Student: An isoleucine sits between two threonines in a loop of the target, a DUF4828 domain-containing protein from Lactobacillus selangorensis. How does a nanobody meet it?
The target sequence is: MGTIFGRHTAKAKRPAQDELAQAYVGIWHFVDGPTNKKHSLQILSNLSIKLDGQVLDGQIIGVTITTLTFLDHYGYQLKINADETGPYEIYDEAEDRSYQILKPPAPKTEPDDSKAAPQ
The starting nanobody is: QVQLVETGGGLVQAGGSLRLSCAASGNTSSISVMGWYRQAPGKQRELVAAIFKSGRRLYADSVQGRFTISRDNAKNAVYLQMNSLTPEDTAVYFCNAETRSKNNPGSPNEYWGQGTQVTVSS

Here is the predicted structure of the unmutated complex.
């Protein structure tokens, strides 16, 4: 059996991650409900991830239209779920908890005009 | 389970147009987003376009302004209108659907069509 951490190869499991993953780039704020503490998850354009300013050790192992999955070096997954408005939820497997991403103010990306077709 | 069937691929000259169709069947009410990916020989599969249940559309930068994704809810089908084609658009095009997971950590299930070849001659 291979190790969970030391021998990962992602060659065949990585669809075109770069462009699809760019949709997750940003700073995503959330609250730990029990403690009411605010946190931020930053996904950088080079696809590194910072939690509260600290770079997470691991790698992105999957990206779909609605989910980005990060695998830390302990073997736990962090999942960022997205809908048409962008990332809305973070699941932390290590703590088995989901966090809702705080909504940004002002809606500015609605398909409210005909000029949005064909884009 | 969701089944996806693509049609509409073929050979077309540069500058031409082609329309791909993808029909979904099975548990289609759980689909949250449908889209098109493509894979050229020796390259990774890449997203081309997607359309959410809400009607919101996304496009790869490389196809913006040339391709249009649309949906027919009555037929559970999505379409990709491809205009101003170039040889760099040559690839196998795959229809994709994501359904929402019932589990709290939320892993989408992905479903893929068989792929349809698009070849753009120079």
């Amino acid at each position: 059996m291979g190790t969970i951490f030391g021998r990962h190869t992602a060659k065949a499991k990585r669809p075109a991650q770069d462009e699809l993953a760019q949709a997750y780039v940003g700073i995503w704020h959330f609250v730990d409900g029990p403690t009411n503490k605010k946190h931020s998850l930053q996904i950088l354009s080079n696809l590194s991830i910072k939690l509260d300013g600290q770079v997470l050790d691991g790698q992105i192992i999957g990206v779909t239209i609605t989910t980005l999955t990060f695998l830390d070096h302990y073997g736990y997954q962090l999942k960022i779920n997205a809908d048409e408005t962008g990332p809305y939820e973070i699941y932390d497997e290590a703590e088995d908890r989901s966090y809702q991403i705080l909504k940004p103010p002002a809606p500015k990306t609605e398909p409210d005009d005909s000029k949005a077709a064909p884009q | 389970q969701v089944q996806l069937v693509e049609t509409g691929g073929g050979l077309v000259q540069a500058g031409g147009s082609l329309r791909l169709s993808c029909a979904a069947s099975g548990n289609t009410s759980s689909i949250s987003v449908m889209g098109w990916y493509r894979q050229a020989p020796g390259k990774q599969r890449e997203l081309v376009a997607a359309i959410f249940k809400s009607g919101r559309r996304l496009y790869a930068d490389s196809v913006q302004g040339r391709f249009t994704i649309s949906r027919d809810n009555a037929k559970n089908a999505v379409y990709l209108q491809m205009n101003s084609l170039t040889p760099e658009d040559t690839a196998v095009y795959f229809c994709n659907a994501e359904t929402r997971s019932k589990n709290n950590p939320g892993s989408p299930n992905e479903y893929w069509g068989q792929g349809t070849q698009v070849t753009v001659s120079s």

Tutor: That is target I65, flanked by T64 and T66, and the binder's V33, Y37, L47, A50, F52 and E98 gather around it. Numbers run sequentially along each chain, without an antibody numbering scheme. All structures and binding effects here are predictions from modelled interfaces, not measurements. Each candidate is made from the incumbent, the best design so far, and compared with it.

Student: What does E98M do in CDR3?

Tutor: It is predicted to be very harmful. Binder E98 lies against target I65 and T66, hydrogen bonding to their backbone and to the side chains of T64 and T66. With methionine, no reliable complex emerges. Methionine has similar reach but no carboxylate, so the loss of those bonds is the likely cause.

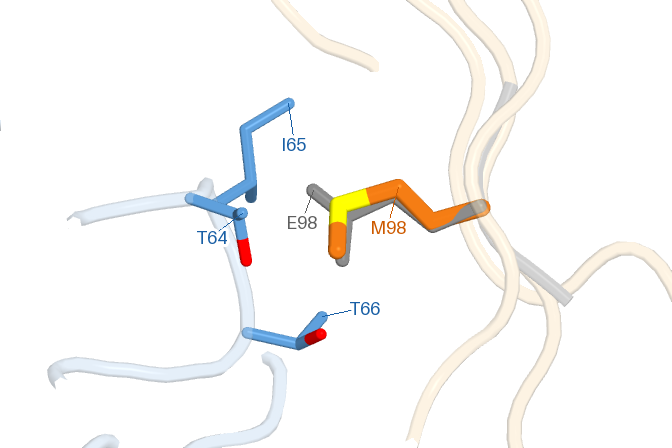
E98M is overlaid on the earlier pose near target T64, I65 and T66, with the old side chain gray, the new one orange and target residues blue. These views use one predicted model apiece and draw its polar contacts as dashes; the description keeps to bonds found in a majority of the models.

Student: And E110N, further along CDR3?

Tutor: Computed binding goes down sharply. The glutamate rests against target T64, whereas the asparagine candidate cannot be placed with confidence. Asparagine is both shorter and uncharged, and this substitution alone cannot say which matters.

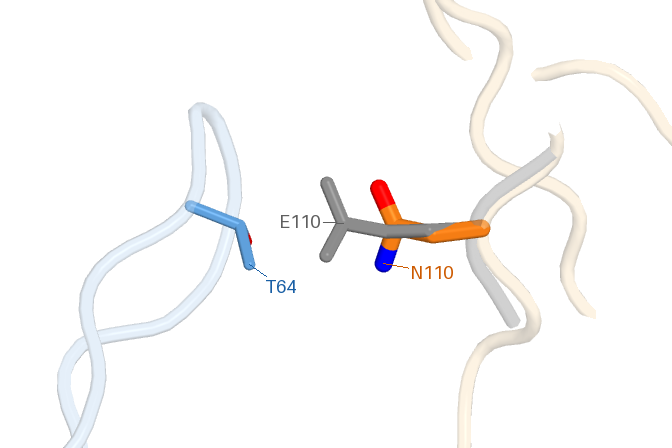
E110N is overlaid on the earlier pose beside target T64.

Student: What about S107Y, also in CDR3?

Tutor: That is predicted to be neutral. The serine hydrogen bonds to K79 on a target strand. Tyrosine leans against that lysine instead, and the pose shifts. A ring against lysine's hydrocarbon stem may be a fair trade for the bond, but the starting design remains the incumbent.

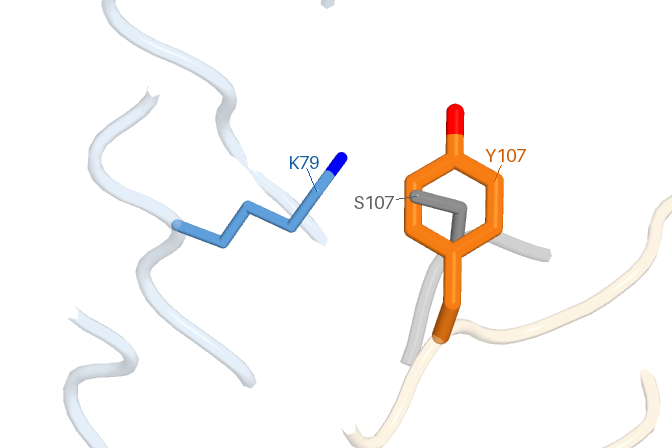
S107Y is shown with target K79.

Student: How does E110Q fare?

Tutor: It is expected to be a weaker binder, though the drop is smaller than with asparagine. The pose moves, and glutamine only grazes target T64, where glutamate sat snugly. Both amides remove the charge, but glutamine keeps the length, which suggests that charge and reach each contribute.

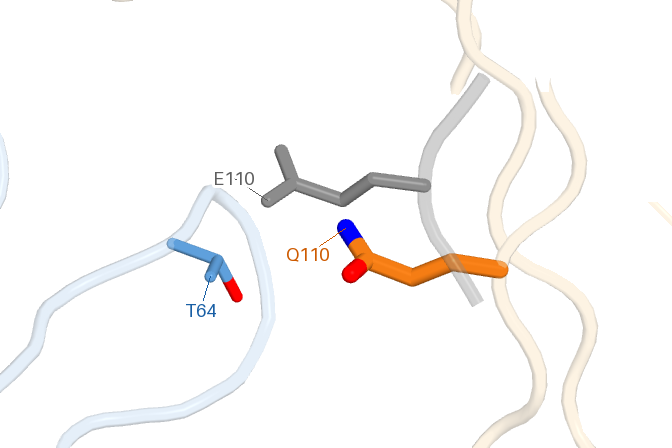
E110Q is shown with target T64.

Student: What happens with N96R, at the base of CDR3?

Tutor: It is predicted to be strongly deleterious. The asparagine only brushes target I65, yet arginine leaves the complex without a dependable pose. A long, charged side chain may crowd the surroundings of that hydrophobic residue, though the light original contact does not settle the matter.

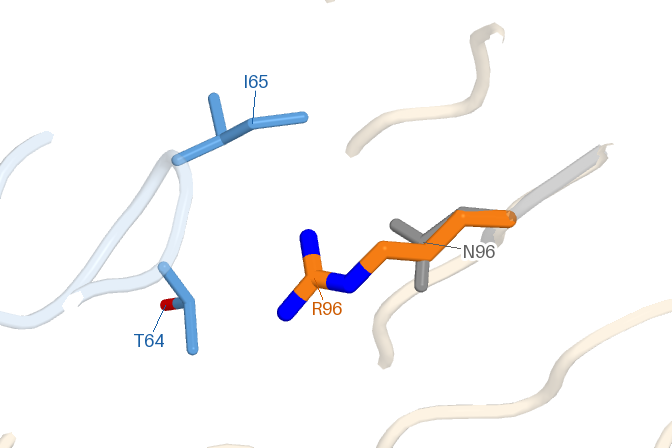
N96R is overlaid on the earlier pose near target T64 and I65.

Student: In CDR2, what does F52T do?

Tutor: Computed binding falls a long way. The phenylalanine ring spans target I65 and the loop residues D83 and E84. With threonine, the binder finds no convincing placement. A small, branched side chain presumably cannot bridge the two loops as a broad ring does.

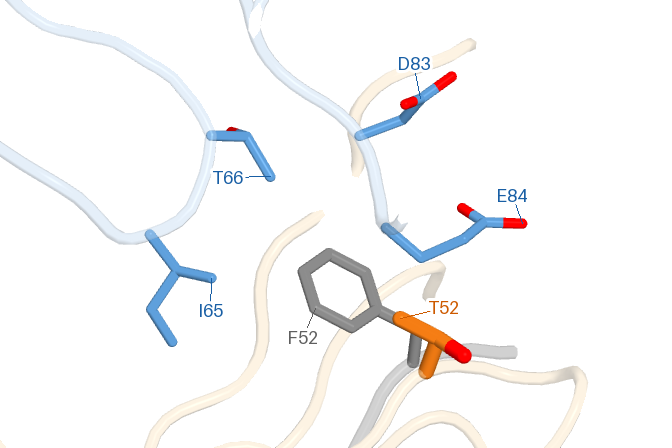
F52T is overlaid on the earlier pose among target I65, T66, D83 and E84.

Student: And S54N, in the same loop?

Tutor: This one is predicted to be harmful. The serine touches target E84 and hydrogen bonds to it, while asparagine keeps only the touch. The pose shifts, and framework D61 loses its backbone bond to target E19, along with the close approach of their like charges. The short hydroxyl seems better placed for E84 than the larger amide.

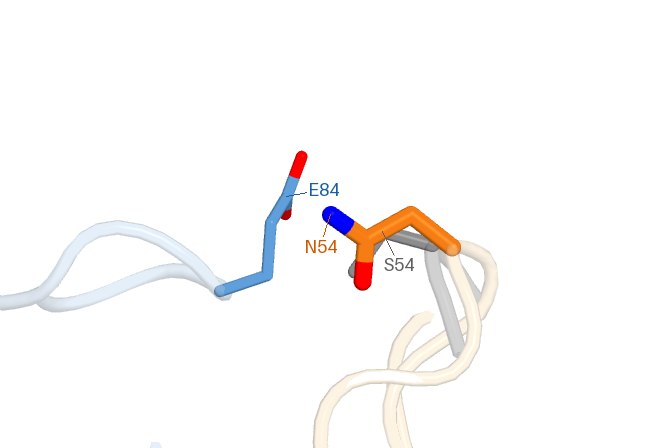
S54N is shown by target E84, with the old binder overlaid on the new pose.

Student: What about E98Q?

Tutor: It is expected to be a far weaker binder. Glutamate's network with target T64, I65 and T66 gives way to a model with no trustworthy pose. Glutamine has nearly the same shape, but is uncharged and replaces an accepting oxygen with a donor. Together with methionine, it suggests that this loop's hydroxyls and backbone NH groups need the carboxylate itself.

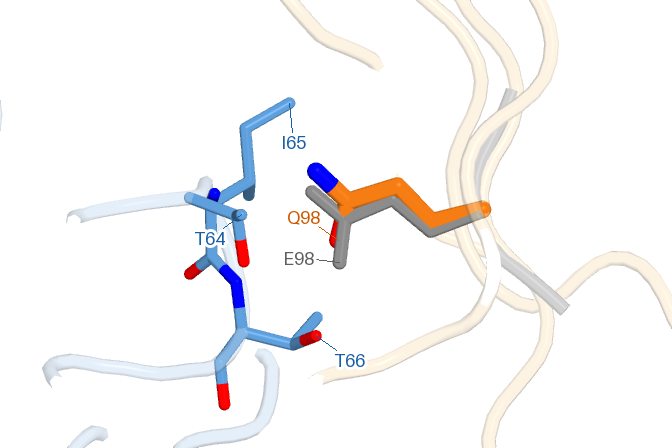
E98Q is overlaid on the earlier pose near target T64, I65 and T66.

Student: How does S107F compare with the incumbent?

Tutor: Computed binding stays about level, so the incumbent stands. Serine's hydrogen bond to target K79 is replaced by ring contacts with K79 and Y91. As the pose adjusts, framework Q44 also meets target P15. As with tyrosine, the added contact appears only to make up for the missing bond.

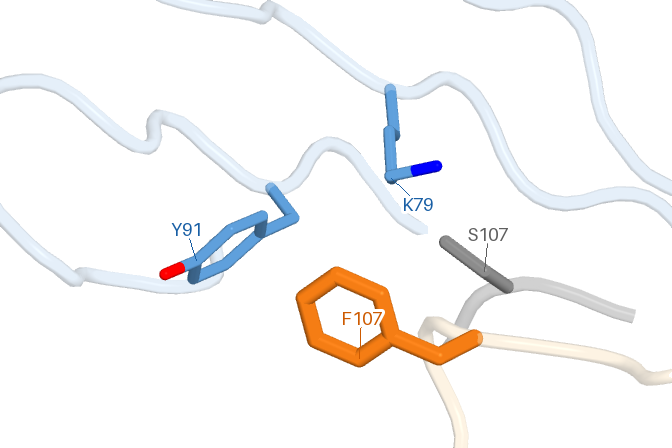
S107F is shown with target K79 and Y91.

Student: What does P105W do in CDR3?

Tutor: It is predicted to be harmless, but no advance. Proline skims target K79, N81 and Y91, whereas tryptophan settles against Y91. Elsewhere, binder P108 gains contact with target T64, and binder A50 loses contact with I65. These changes may cancel out, and the substitution is not kept.

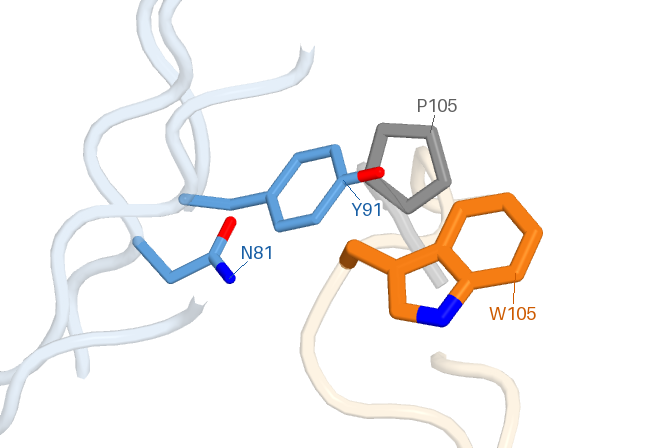
P105W is shown with target N81 and Y91.

Student: And its neighbour, G106S?

Tutor: That is predicted to be beneficial, and it becomes the incumbent. Glycine makes only faint contact with target T67, K79 and N81. In a shifted pose, serine hydrogen bonds to target E89 and S98, bonds through its backbone to N81, and rests on Y91. Binder D61 loses its backbone bond to target E19. A small hydroxyl probably suits these strands because it reaches their polar groups without needing much room.

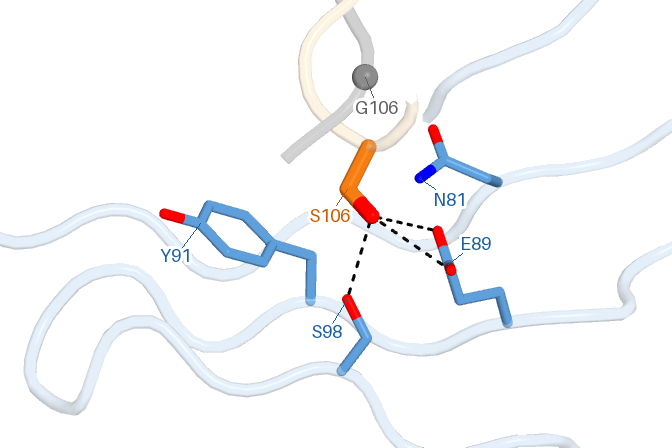
G106S is shown with target N81, E89, Y91 and S98.

Student: With that serine in place, what does R56K do in CDR2?

Tutor: Computed binding goes up, so the incumbent now carries G106S/R56K. Arginine lies against target E84 and hydrogen bonds to its backbone, and lysine does the same. Both offer a positive charge beside an acidic loop. The contacts do not explain the gain.

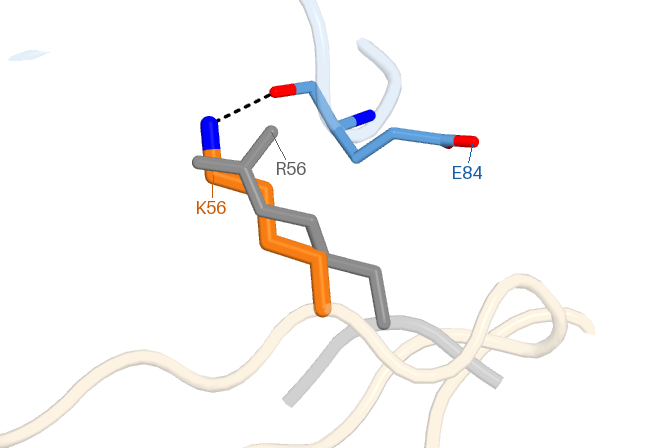
R56K is shown with target E84.

Student: What about F52N?

Tutor: The candidate is expected to be a weaker binder. Phenylalanine's contacts with target I65, D83 and E84 disappear, and the nanobody takes a different pose. There, asparagine touches target Y76 and A94, with hydrogen bonds from its backbone to Y76 and to the backbone of target E93. As with threonine, a small polar residue seems unable to hold the original arrangement.

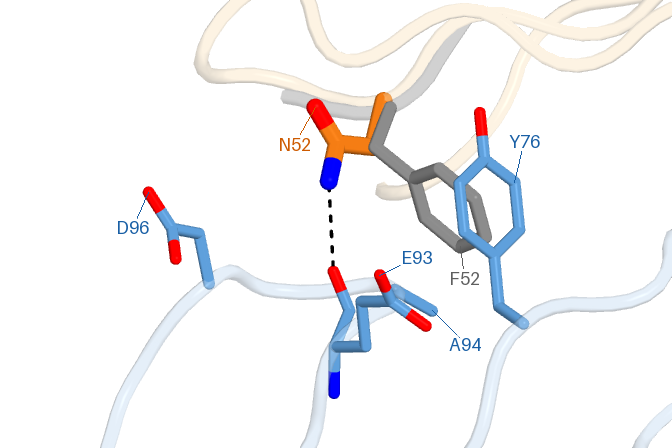
F52N is shown near target Y76, E93, A94 and D96, with the old binder overlaid on the new pose.

Student: How does R100H fare in CDR3?

Tutor: It is predicted to be deleterious. In the incumbent, R100 hydrogen bonds to target T66, T67 and N81, including the T66 backbone, and lies along N81. Histidine merely grazes T66 and Y88. The pose shifts, binder V33 leaves T66, and binder S106 loses its backbone bond to N81. Histidine probably lacks the reach and the spread of donors to tie these residues together.

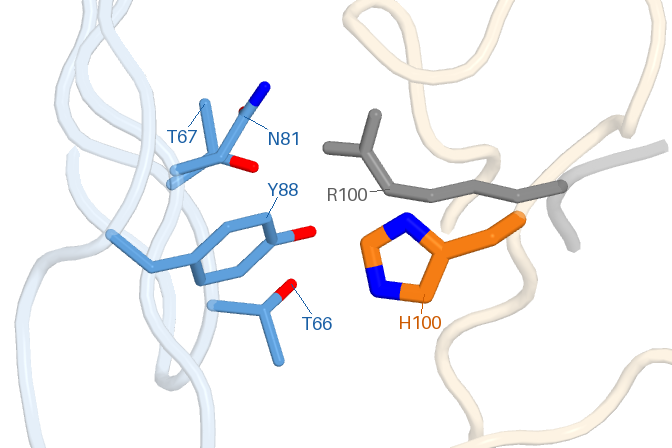
R100H is shown with target T66, T67, N81 and Y88.

Student: And P108H, in the same loop?

Tutor: It is predicted to be helpful, giving a new incumbent, G106S/R56K/P108H. Proline rests on target T67. Histidine keeps that contact and also touches and hydrogen bonds to T64, which a proline side chain cannot bond to. With the pose shifting, binder P105 gains a backbone bond to target N81 and contacts with Y91 and S98. Meanwhile binder S106 loses its bonds to N81 and E89, and binder E46 leaves target A16. The gain may therefore reflect the resettled loop as well as the new bond.

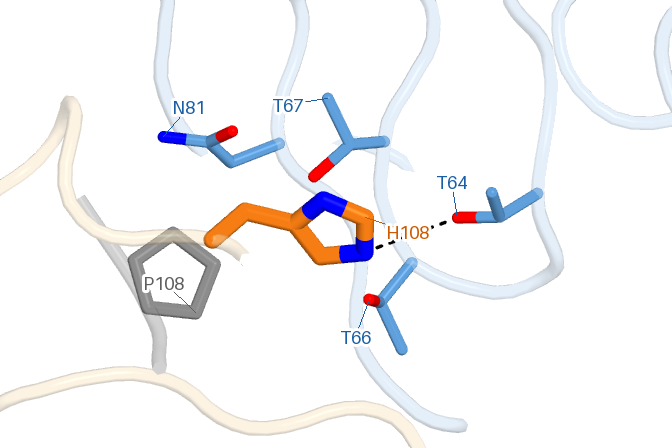
P108H is shown with target T64, T66, T67 and N81.

Student: What does F52Y do?

Tutor: It is predicted to be neutral, and phenylalanine stays. Tyrosine covers the same target residues, I65, D83 and E84, and its hydroxyl adds no hydrogen bond. Set beside threonine and asparagine, this suggests that the aromatic ring is what counts.

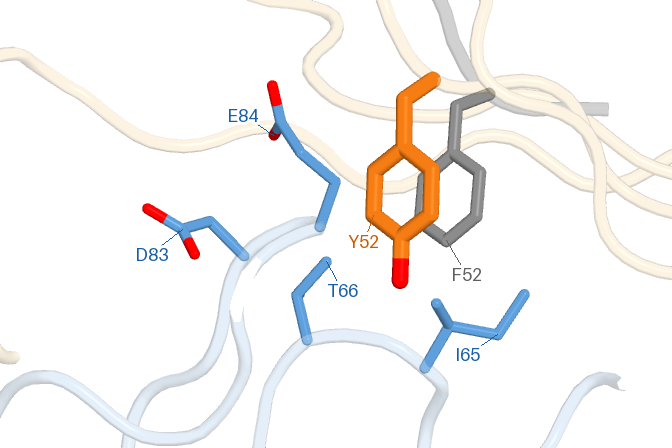
F52Y is shown with target I65, T66, D83 and E84.

Student: Which design comes out best overall?

Tutor: The one carrying R56K/G106S/P108H. It is expected to be a much stronger binder than the start, and its modelled interface is a confident one.
Its sequence is: QVQLVETGGGLVQAGGSLRLSCAASGNTSSISVMGWYRQAPGKQRELVAAIFKSGKRLYADSVQGRFTISRDNAKNAVYLQMNSLTPEDTAVYFCNAETRSKNNPSSHNEYWGQGTQVTVSS

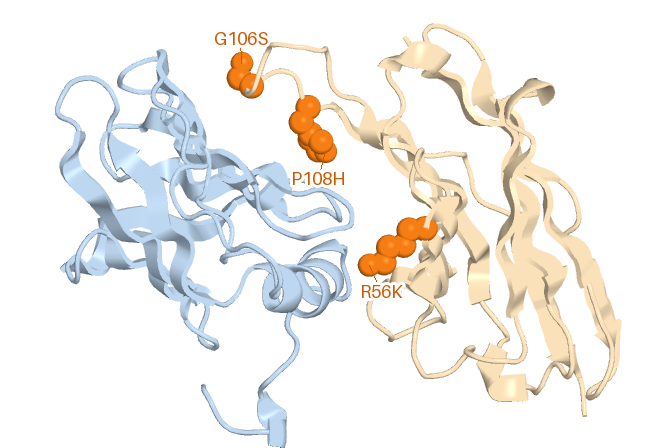
The whole final complex has the target in pale blue and the binder in pale orange, with side chains that differ from the start as orange spheres.

Student: So what does this target want from a binder?

Tutor: The predictions favor a firm hold on the target's T64, I65 and T66 loop. That means a glutamate at binder position 98 for the hydroxyls and backbone, and an arginine at 100 to link T66, T67 and N81. Beside target T64, they favor histidine at 108 and glutamate at 110.

They also favor an aromatic ring at binder 52, bridging target I65 to D83 and E84, with serine at 54 and lysine at 56 engaging E84. Facing the strands around target Y91, serine does better than glycine at binder 106, although its hydrogen bonds vary with the pose. The aromatic residues tried at 105 and 107 are tolerated without predicted gain.

The things to avoid are removing the carboxylate at 98 or 110, putting a small polar residue at 52, and introducing asparagine at 54, arginine at 96 or histidine at 100.